How does a binder grip a set of strands that mixes greasy and polar side chains? At this site on a coatomer beta subunit C-terminal domain-containing protein from Eumetazoa, aromatic and aliphatic groups lie among acids and an amide. A binder must cover the first kind without leaving the second short of hydrogen-bonding partners. All structures and changes in binding here come from computation, not experiment.

The target is: MIQFIILNLQLLSGFSDPVYAEAYVNVNQYDIVLDVLVVNQSSDTLQNLSLELSTVGDLKLVDKPTPLTLAPHDFTNIKATVKVTSTENGIIFSTIAYDVRGSTSDRLCVYLQDIRIDIMVS

The starting binder, a nanobody, is: QVQLVESGGGLVQAGGSLKVSCAASGRAVSDLSVAWFRQAPGKEREFVSGILHLGLTKYADSVKGRFTISRDNTKNTVSLQMDSLKPEDTAVYYCAAIVMLRGLFSDPETWDYWGQGTQVTVSS

Predicted complex (target, then binder):
């Protein structure tokens, strides 16, 4: 049986925040695919922007998304796949991490809503 | 459930202008991300321009500065104003849409709904 889409939209930023993110989550029998729209709302270039994932339960990250540079007012989608290794429940934690070009500040993070996975298939 | 109909194609001389429009039905255009793709004979469908449901826009490098995408929520349309047209802009122009963006904006496989296309021909 194929379980259909649980759409998770996370609005983690307000009008003044430099990064807006929303996530589309596609749960199927063997894979969980995250498609994260990331928008640079600032006039700064964001460097080493990466989707950072961690898992709890019987979930395995397939590939770490490649970091990228996001120009001012630009946007992109970042895709990540998590394999389901058993029928047990799990949790995916995700953040968007980045540096501001020309800044001496530490790396910044935007936290996405936790994704709770019920993998039971009948 | 979303239907898209393109219009405004035609024949124009190089250096000229043309506006193509995409009328959406079944859903408010403000709920959609919409893109224009084009396909020349013997070539693959390529991204031209798009507008995110949030209103942000993106252009292919080959058309940046010459084409302008806009959205009219009252008429439920997305339009592409094409200026300084070149013979290499000759193609069938397709409107594509999706409710919740998943995948790369420039990838034709991202998009759920497609129009039938409108021919744009730019003569030398």
């Amino acid at each position: 049986m194929i379980q259909f889409i649980i759409l998770n939209l996370q609005l983690l930023s307000g009008f003044s925040d430099p990064v807006y993110a929303e996530a589309y989550v596609n749960v199927n029998q063997y894979d969980i695919v995250l498609d994260v729209l990331v928008v640079n709302q600032s006039s700064d270039t964001l460097q080493n922007l990466s989707l950072e994932l961690s898992t709890v339960g019987d979930l395995k990250l397939v590939d770490k998304p490649t970091p990228l540079t996001l120009a001012p007012h630009d946007f992109t989608n970042i895709k990540a796949t998590v394999k389901v290794t058993s029928t047990e429940n799990g949790i995916i934690f995700s953040t968007i991490a980045y540096d501001v070009r020309g800044s001496t500040s530490d790396r910044l993070c935007v936290y996405l809503q936790d994704i709770r996975i019920d993998i039971m298939v009948s | 459930q979303v239907q898209l109909v393109e219009s405004g194609g035609g024949l124009v001389q190089a250096g000229g202008s043309l506006k193509v429009s995409c009328a959406a039905s079944g859903r408010a255009v403000s709920d959609l991300s919409v893109a224009w793709f084009r396909q020349a004979p013997g070539k693959e469908r390529e991204f031209v321009s798009g507008i995110l449901h949030l209103g942000l826009t993106k252009y292919a490098d080959s058309v940046k500065g010459r084409f302008t995408i806009s959205r009219d929520n009252t008429k439920n349309t997305v339009s592409l104003q094409m200026d300084s047209l070149k013979p290499e802009d000759t193609a069938v122009y397709y409107c594509a849409a999706i409710v919740m963006l998943r995948g790369l904006f420039s990838d034709p496989e991202t998009w759920d709904y497609w129009g039938q296309g409108t021919q744009v021909t730019v003569s030398s």

Residues are numbered sequentially along each chain, not by an antibody scheme. Every substitution is in the binder, and each mutant is built from, and compared with, the best design so far.

## Branching at 56

Binder Leu56, in CDR2, rests against target Val39 and Phe75. Can we change leucine 56 to isoleucine, its isomer?

Predicted binding is sharply reduced, and the mutant cannot be placed reliably. Moving the branch nearer the backbone may spoil the fit.

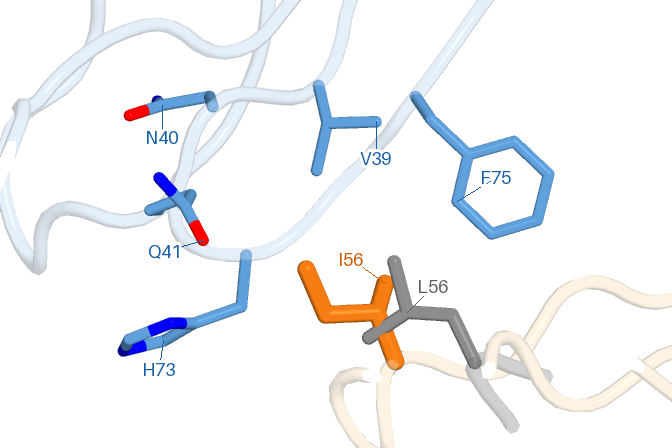
Leucine 56 to isoleucine near target Val39 and Phe75, with the old side chain gray, the new one orange and target residues blue. These views use one predicted model apiece and draw its polar contacts as dashes; only those that persist from model to model count as bonds in the text.

## Two substitutions in CDR3

Binder Met100 touches target Tyr24, while Trp111 has no lasting contact. What follows from methionine 100 to valine with tryptophan 111 to tyrosine?

The pair is predicted to be beneficial and is carried forward. Val100 still meets Tyr24, and Tyr111 stays off the target, so the contacts neither explain the gain nor assign it.

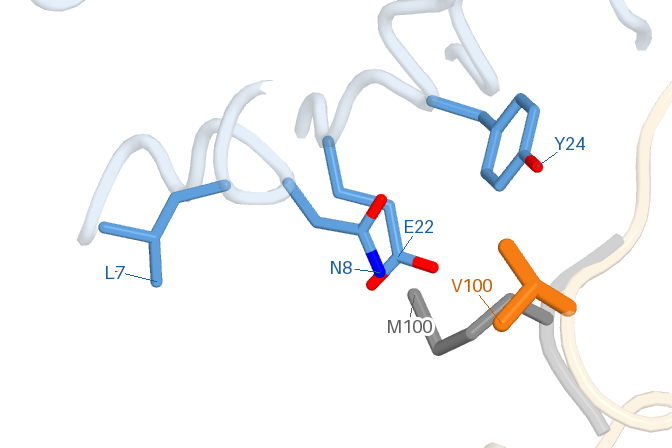
Methionine 100 to valine near target Glu22 and Tyr24.

## Larger at 52 and 100

Binder Leu52 touches target Leu37 and Phe75, and Val100 touches Tyr24. How does leucine 52 to phenylalanine fare with valine 100 to leucine?

Together they are predicted to destabilize the complex severely, leaving no trustworthy pose. Either larger side chain might crowd the interface.

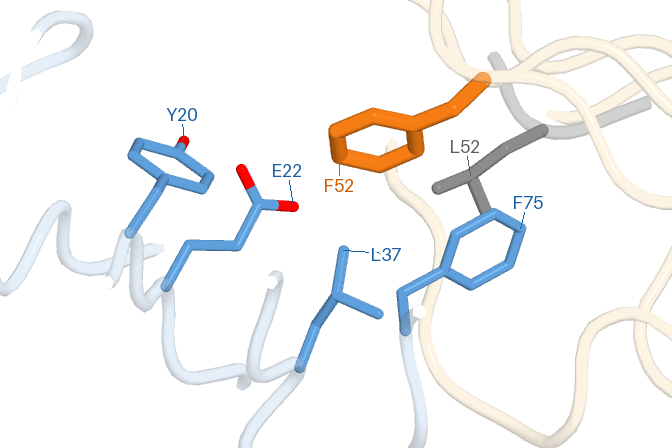
Leucine 52 to phenylalanine near target Leu37 and Phe75.

## An isomer at 52

What about leucine 52 to isoleucine, at the same contact with target Leu37 and Phe75?

Predicted binding is improved, and we keep Ile52. It touches Phe75 but no longer Leu37, so any advantage presumably lies in shape rather than added contact.

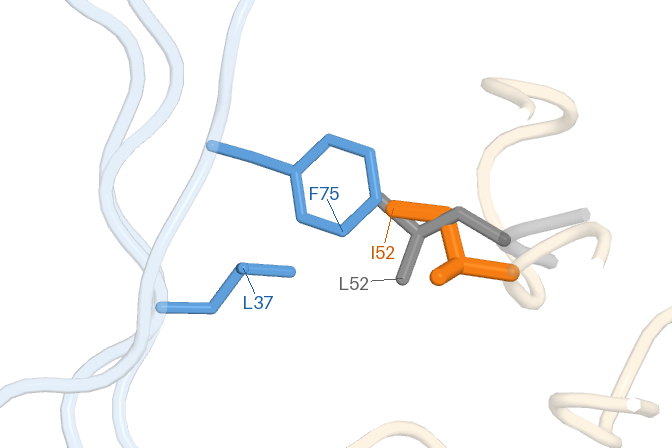
Leucine 52 to isoleucine beside target Leu37 and Phe75.

## A hydroxyl at 105

Binder Phe105, in CDR3, lies against target Phe75. What does phenylalanine 105 to serine do?

It is predicted to be deleterious. Ser105 has no steady contact. Binder Ile52 gains target Leu37 and binder Leu104 gains Phe75, but Leu101 leaves target Asn77 and Gly103 loses its backbone hydrogen bond to target Asp35. The ring probably helps seat the whole loop.

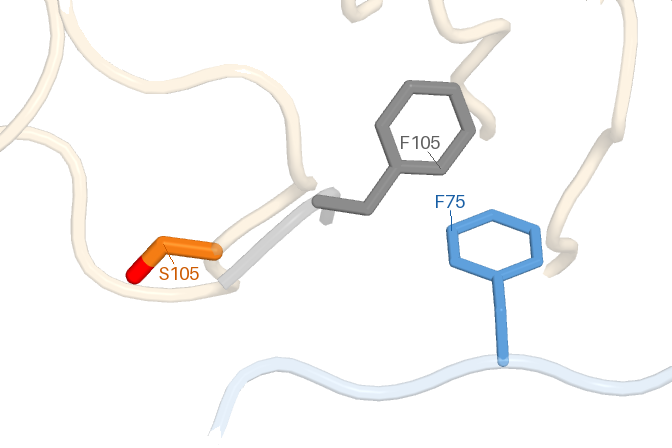
Phenylalanine 105 to serine beside target Phe75.

## A ring at 54

Binder Leu54, in CDR2, now touches target Tyr20 and Leu37. Does leucine 54 to phenylalanine suit these neighbors?

Predicted binding is reduced. The ring keeps Tyr20 but trades Leu37 for target Phe15, and binder Leu101 loses target Asn77. The extra bulk may shift the binder.

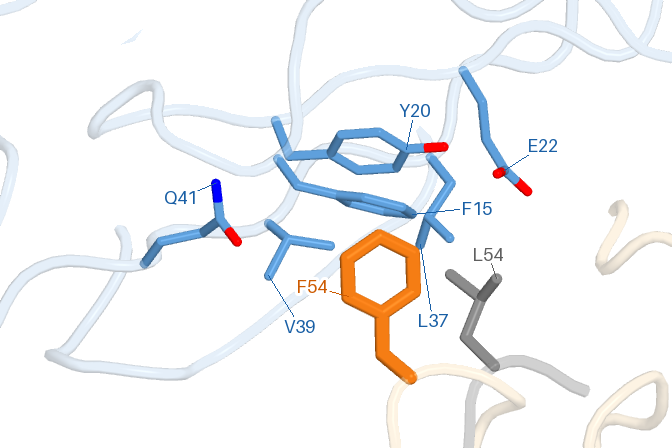
Leucine 54 to phenylalanine near target Phe15, Tyr20 and Leu37.

## One carbon fewer

Binder Ile52 touches target Phe75. How much does isoleucine 52 to valine matter?

The substitution is predicted to be strongly deleterious. Val52 still reaches Phe75, so the contacts do not explain it. Perhaps the shorter chain leaves a gap.

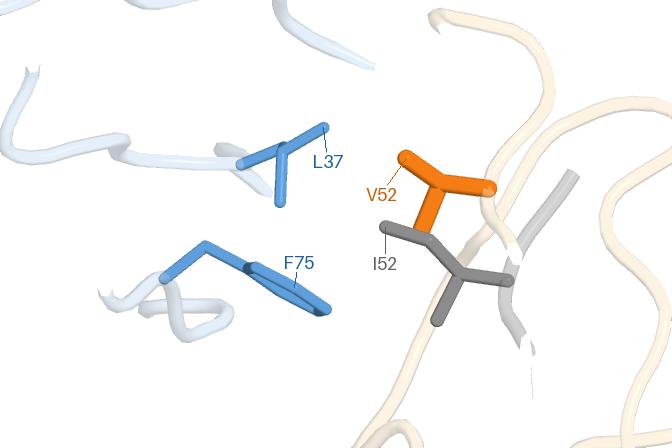
Isoleucine 52 to valine beside target Leu37 and Phe75.

## A ring at 52

With target Phe75 as its neighbor, what comes of isoleucine 52 to phenylalanine on its own?

Predicted binding is greatly reduced, with no dependable pose. The ring is probably too bulky, which could also account for the earlier mutant pairing it with Leu100.

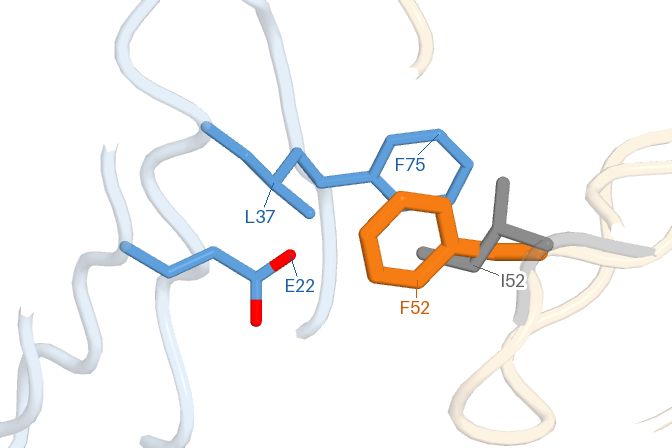
Isoleucine 52 to phenylalanine, overlaid on the earlier pose, near target Leu37 and Phe75.

## Histidine at 58

Binder Lys58, in CDR2, forms a salt bridge with target Asp74, lies against Phe75 and hydrogen-bonds to its backbone. Can we change lysine 58 to histidine?

This is predicted to destabilize the complex greatly, and the pose becomes uncertain. Shorter and mostly uncharged, histidine probably cannot do all three jobs.

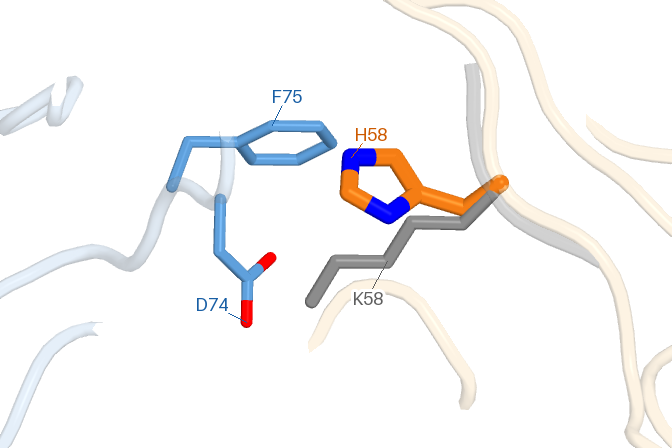
Lysine 58 to histidine, overlaid on the earlier pose, near target Asp74 and Phe75.

## Two basic residues

Binder Lys58 engages target Asp74 and Phe75, while Arg102, in CDR3, touches Tyr24. What happens with lysine 58 to threonine plus arginine 102 to tyrosine?

The pair is predicted to be highly deleterious, and no reliable arrangement emerges. Losing two positive charges near target acids may matter, but we cannot separate the substitutions.

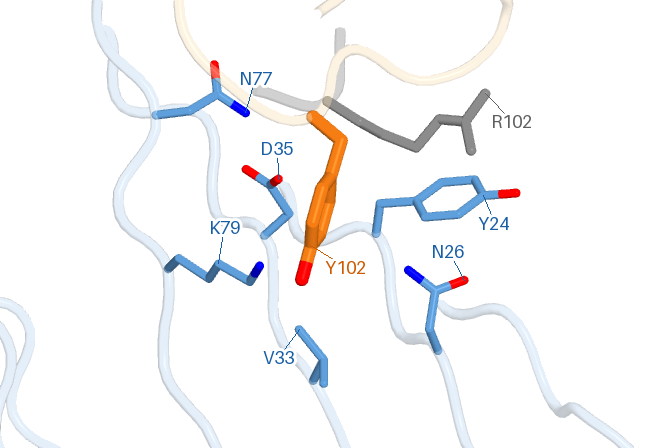
Arginine 102 to tyrosine, overlaid on the earlier pose, near target Tyr24 and Asp35.

## Two leucines in CDR3

Binder Leu101 touches target Phe75 and Asn77, with a backbone hydrogen bond to the latter, and Leu104 grazes Thr76. What of leucine 101 to isoleucine with leucine 104 to tyrosine?

Predicted binding is reduced. Ile101 only brushes target Tyr24 and Asn77, and Tyr104 finds no steady partner. The lost hydrogen bond may contribute, though either substitution could be responsible.

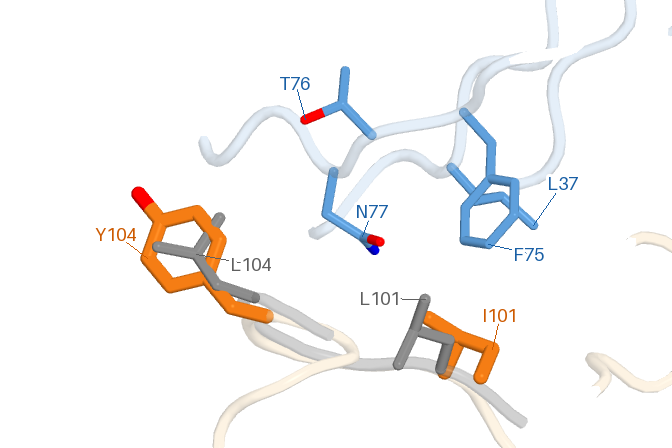
Leucine 101 to isoleucine and leucine 104 to tyrosine near target Phe75, Thr76 and Asn77.

## Positions 52 and 102

Binder Ile52 meets target Phe75, and Arg102 meets Tyr24. How does isoleucine 52 to phenylalanine behave alongside arginine 102 to valine?

The mutant is predicted to destabilize the complex heavily, and its placement is unresolved. Phe52 did this alone, so we learn little about Val102.

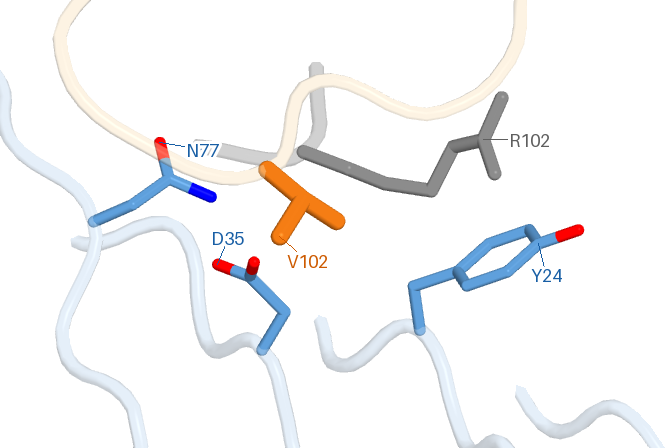
Arginine 102 to valine, overlaid on the earlier pose, near target Tyr24 and Asp35.

## A hydroxyl at 101

Binder Leu101 contacts target Phe75 and Asn77, bonding to Asn77 through its backbone. What does leucine 101 to serine bring?

It is predicted to stabilize the complex and joins the best design so far. Ser101 keeps the backbone bond, adds a side-chain hydrogen bond to Asn77 and touches target Leu37, which binder Ile52 also regains. A small hydroxyl plausibly suits the amide while letting neighbors settle closer.

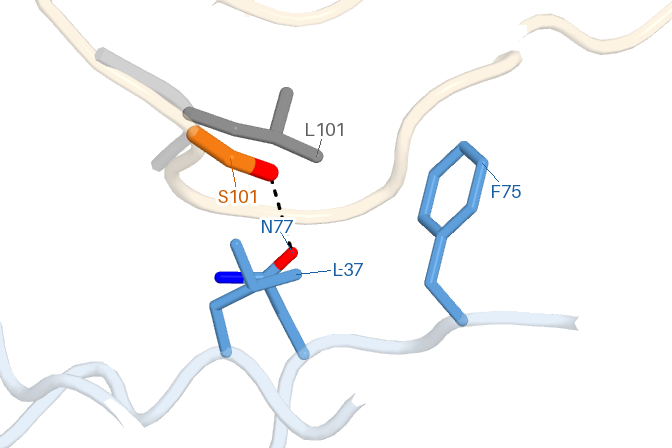
Leucine 101 to serine near target Leu37, Phe75 and Asn77.

## Leucine at 58

Binder Lys58 pairs with target Asp74 and also lies along Phe75. Does lysine 58 to leucine serve here?

Predicted binding is much reduced, and no pose can be trusted. Leucine offers hydrocarbon but no salt bridge or side-chain hydrogen bond, suggesting that lysine's charged tip matters.

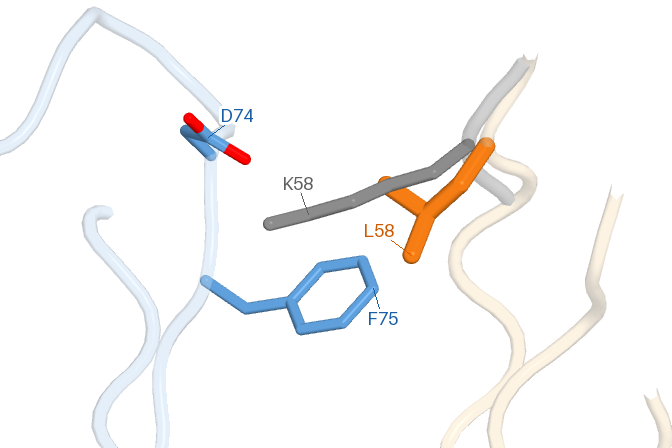
Lysine 58 to leucine, overlaid on the earlier pose, near target Asp74 and Phe75.

## Substitutions in both loops

Binder Leu54 touches target Tyr20 and Leu37, and Phe105 touches Phe75. What results from leucine 54 to isoleucine with phenylalanine 105 to proline?

They are predicted to be strongly deleterious. Ile54 retains only Tyr20, and Pro105 has no stable contact. Binder Val99 replaces Val100 against target Tyr24, Ser101 gives up Leu37 and its side-chain bond to Asn77 for a bond to target Glu22, and Arg102 gains a salt bridge with target Asp35. CDR3 seems to shift, and its new bonds apparently do not compensate.

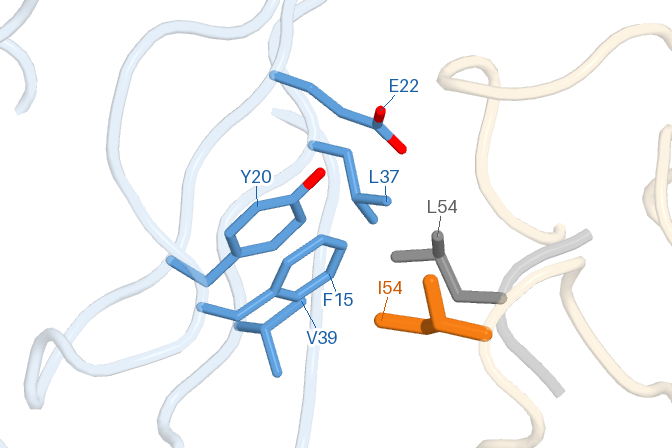
Leucine 54 to isoleucine near target Tyr20 and Leu37.

## Two rings at 54

Binder Leu54 spans target Tyr20 and Leu37. How does leucine 54 to tryptophan compare?

Predicted binding is sharply reduced. Trp54 touches only Tyr20. Every replacement here loses Leu37, suggesting that leucine's shape lets it reach both.

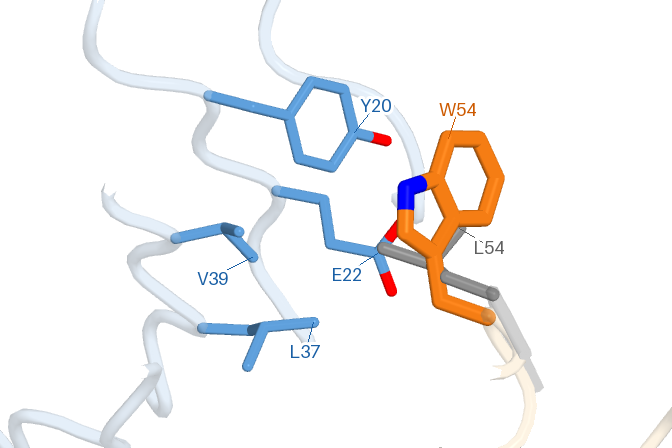
Leucine 54 to tryptophan near target Tyr20 and Leu37.

## An amide and a phenol

Binder Ile52 touches target Leu37 and Phe75, while Ser101 touches Leu37 and hydrogen-bonds to Asn77. What about isoleucine 52 to asparagine with serine 101 to tyrosine?

A large destabilization of the complex is predicted. Asn52 only skims its greasy neighbors. Tyr101 touches Leu37 and Asn77 and hydrogen-bonds to the latter, but loses the backbone bond. Polarity at 52, bulk at 101 or both may be responsible.

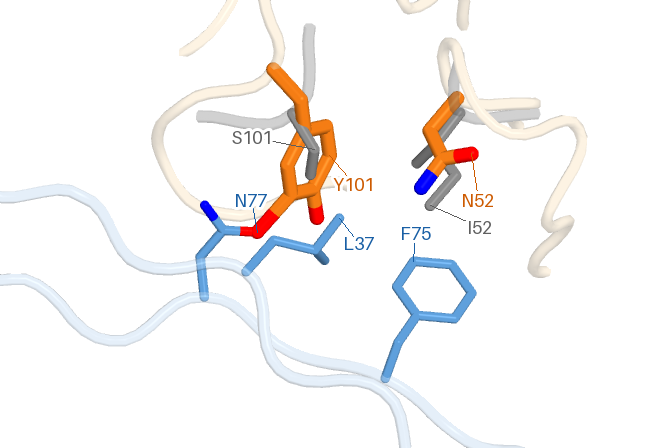
Isoleucine 52 to asparagine and serine 101 to tyrosine near target Leu37, Phe75 and Asn77.

## What this target wants

The overall best design carries Ile52, Val100, Ser101 and Tyr111. Its predicted binding is greatly improved over the start, and its interface is modelled with moderate confidence.

Its sequence is: QVQLVESGGGLVQAGGSLKVSCAASGRAVSDLSVAWFRQAPGKEREFVSGIIHLGLTKYADSVKGRFTISRDNTKNTVSLQMDSLKPEDTAVYYCAAIVVSRGLFSDPETYDYWGQGTQVTVSS

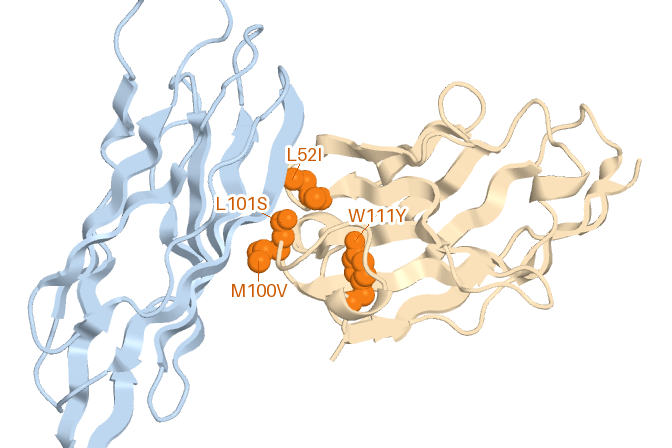
The final complex, with the target pale blue, the binder pale orange and side chains that differ from the start as orange spheres.

The predictions favor surrounding target Phe75 and its greasy neighbors with precisely shaped side chains: isoleucine at 52, leucines at 54 and 56, and phenylalanine at 105. They favor lysine at 58 for target Asp74 and the Phe75 backbone, and a small hydroxyl at 101 for target Asn77.

Binder Val100 and Arg102 cover target Tyr24, though no substitution at either position is tested alone. Binder His53 hydrogen-bonds to target Glu22, as does the Gly103 backbone to Asp35, and neither is varied.

The predictions argue against aromatic rings at 52 or 54, shortening 52, moving the branch at 56, removing the ring at 105 and replacing Lys58.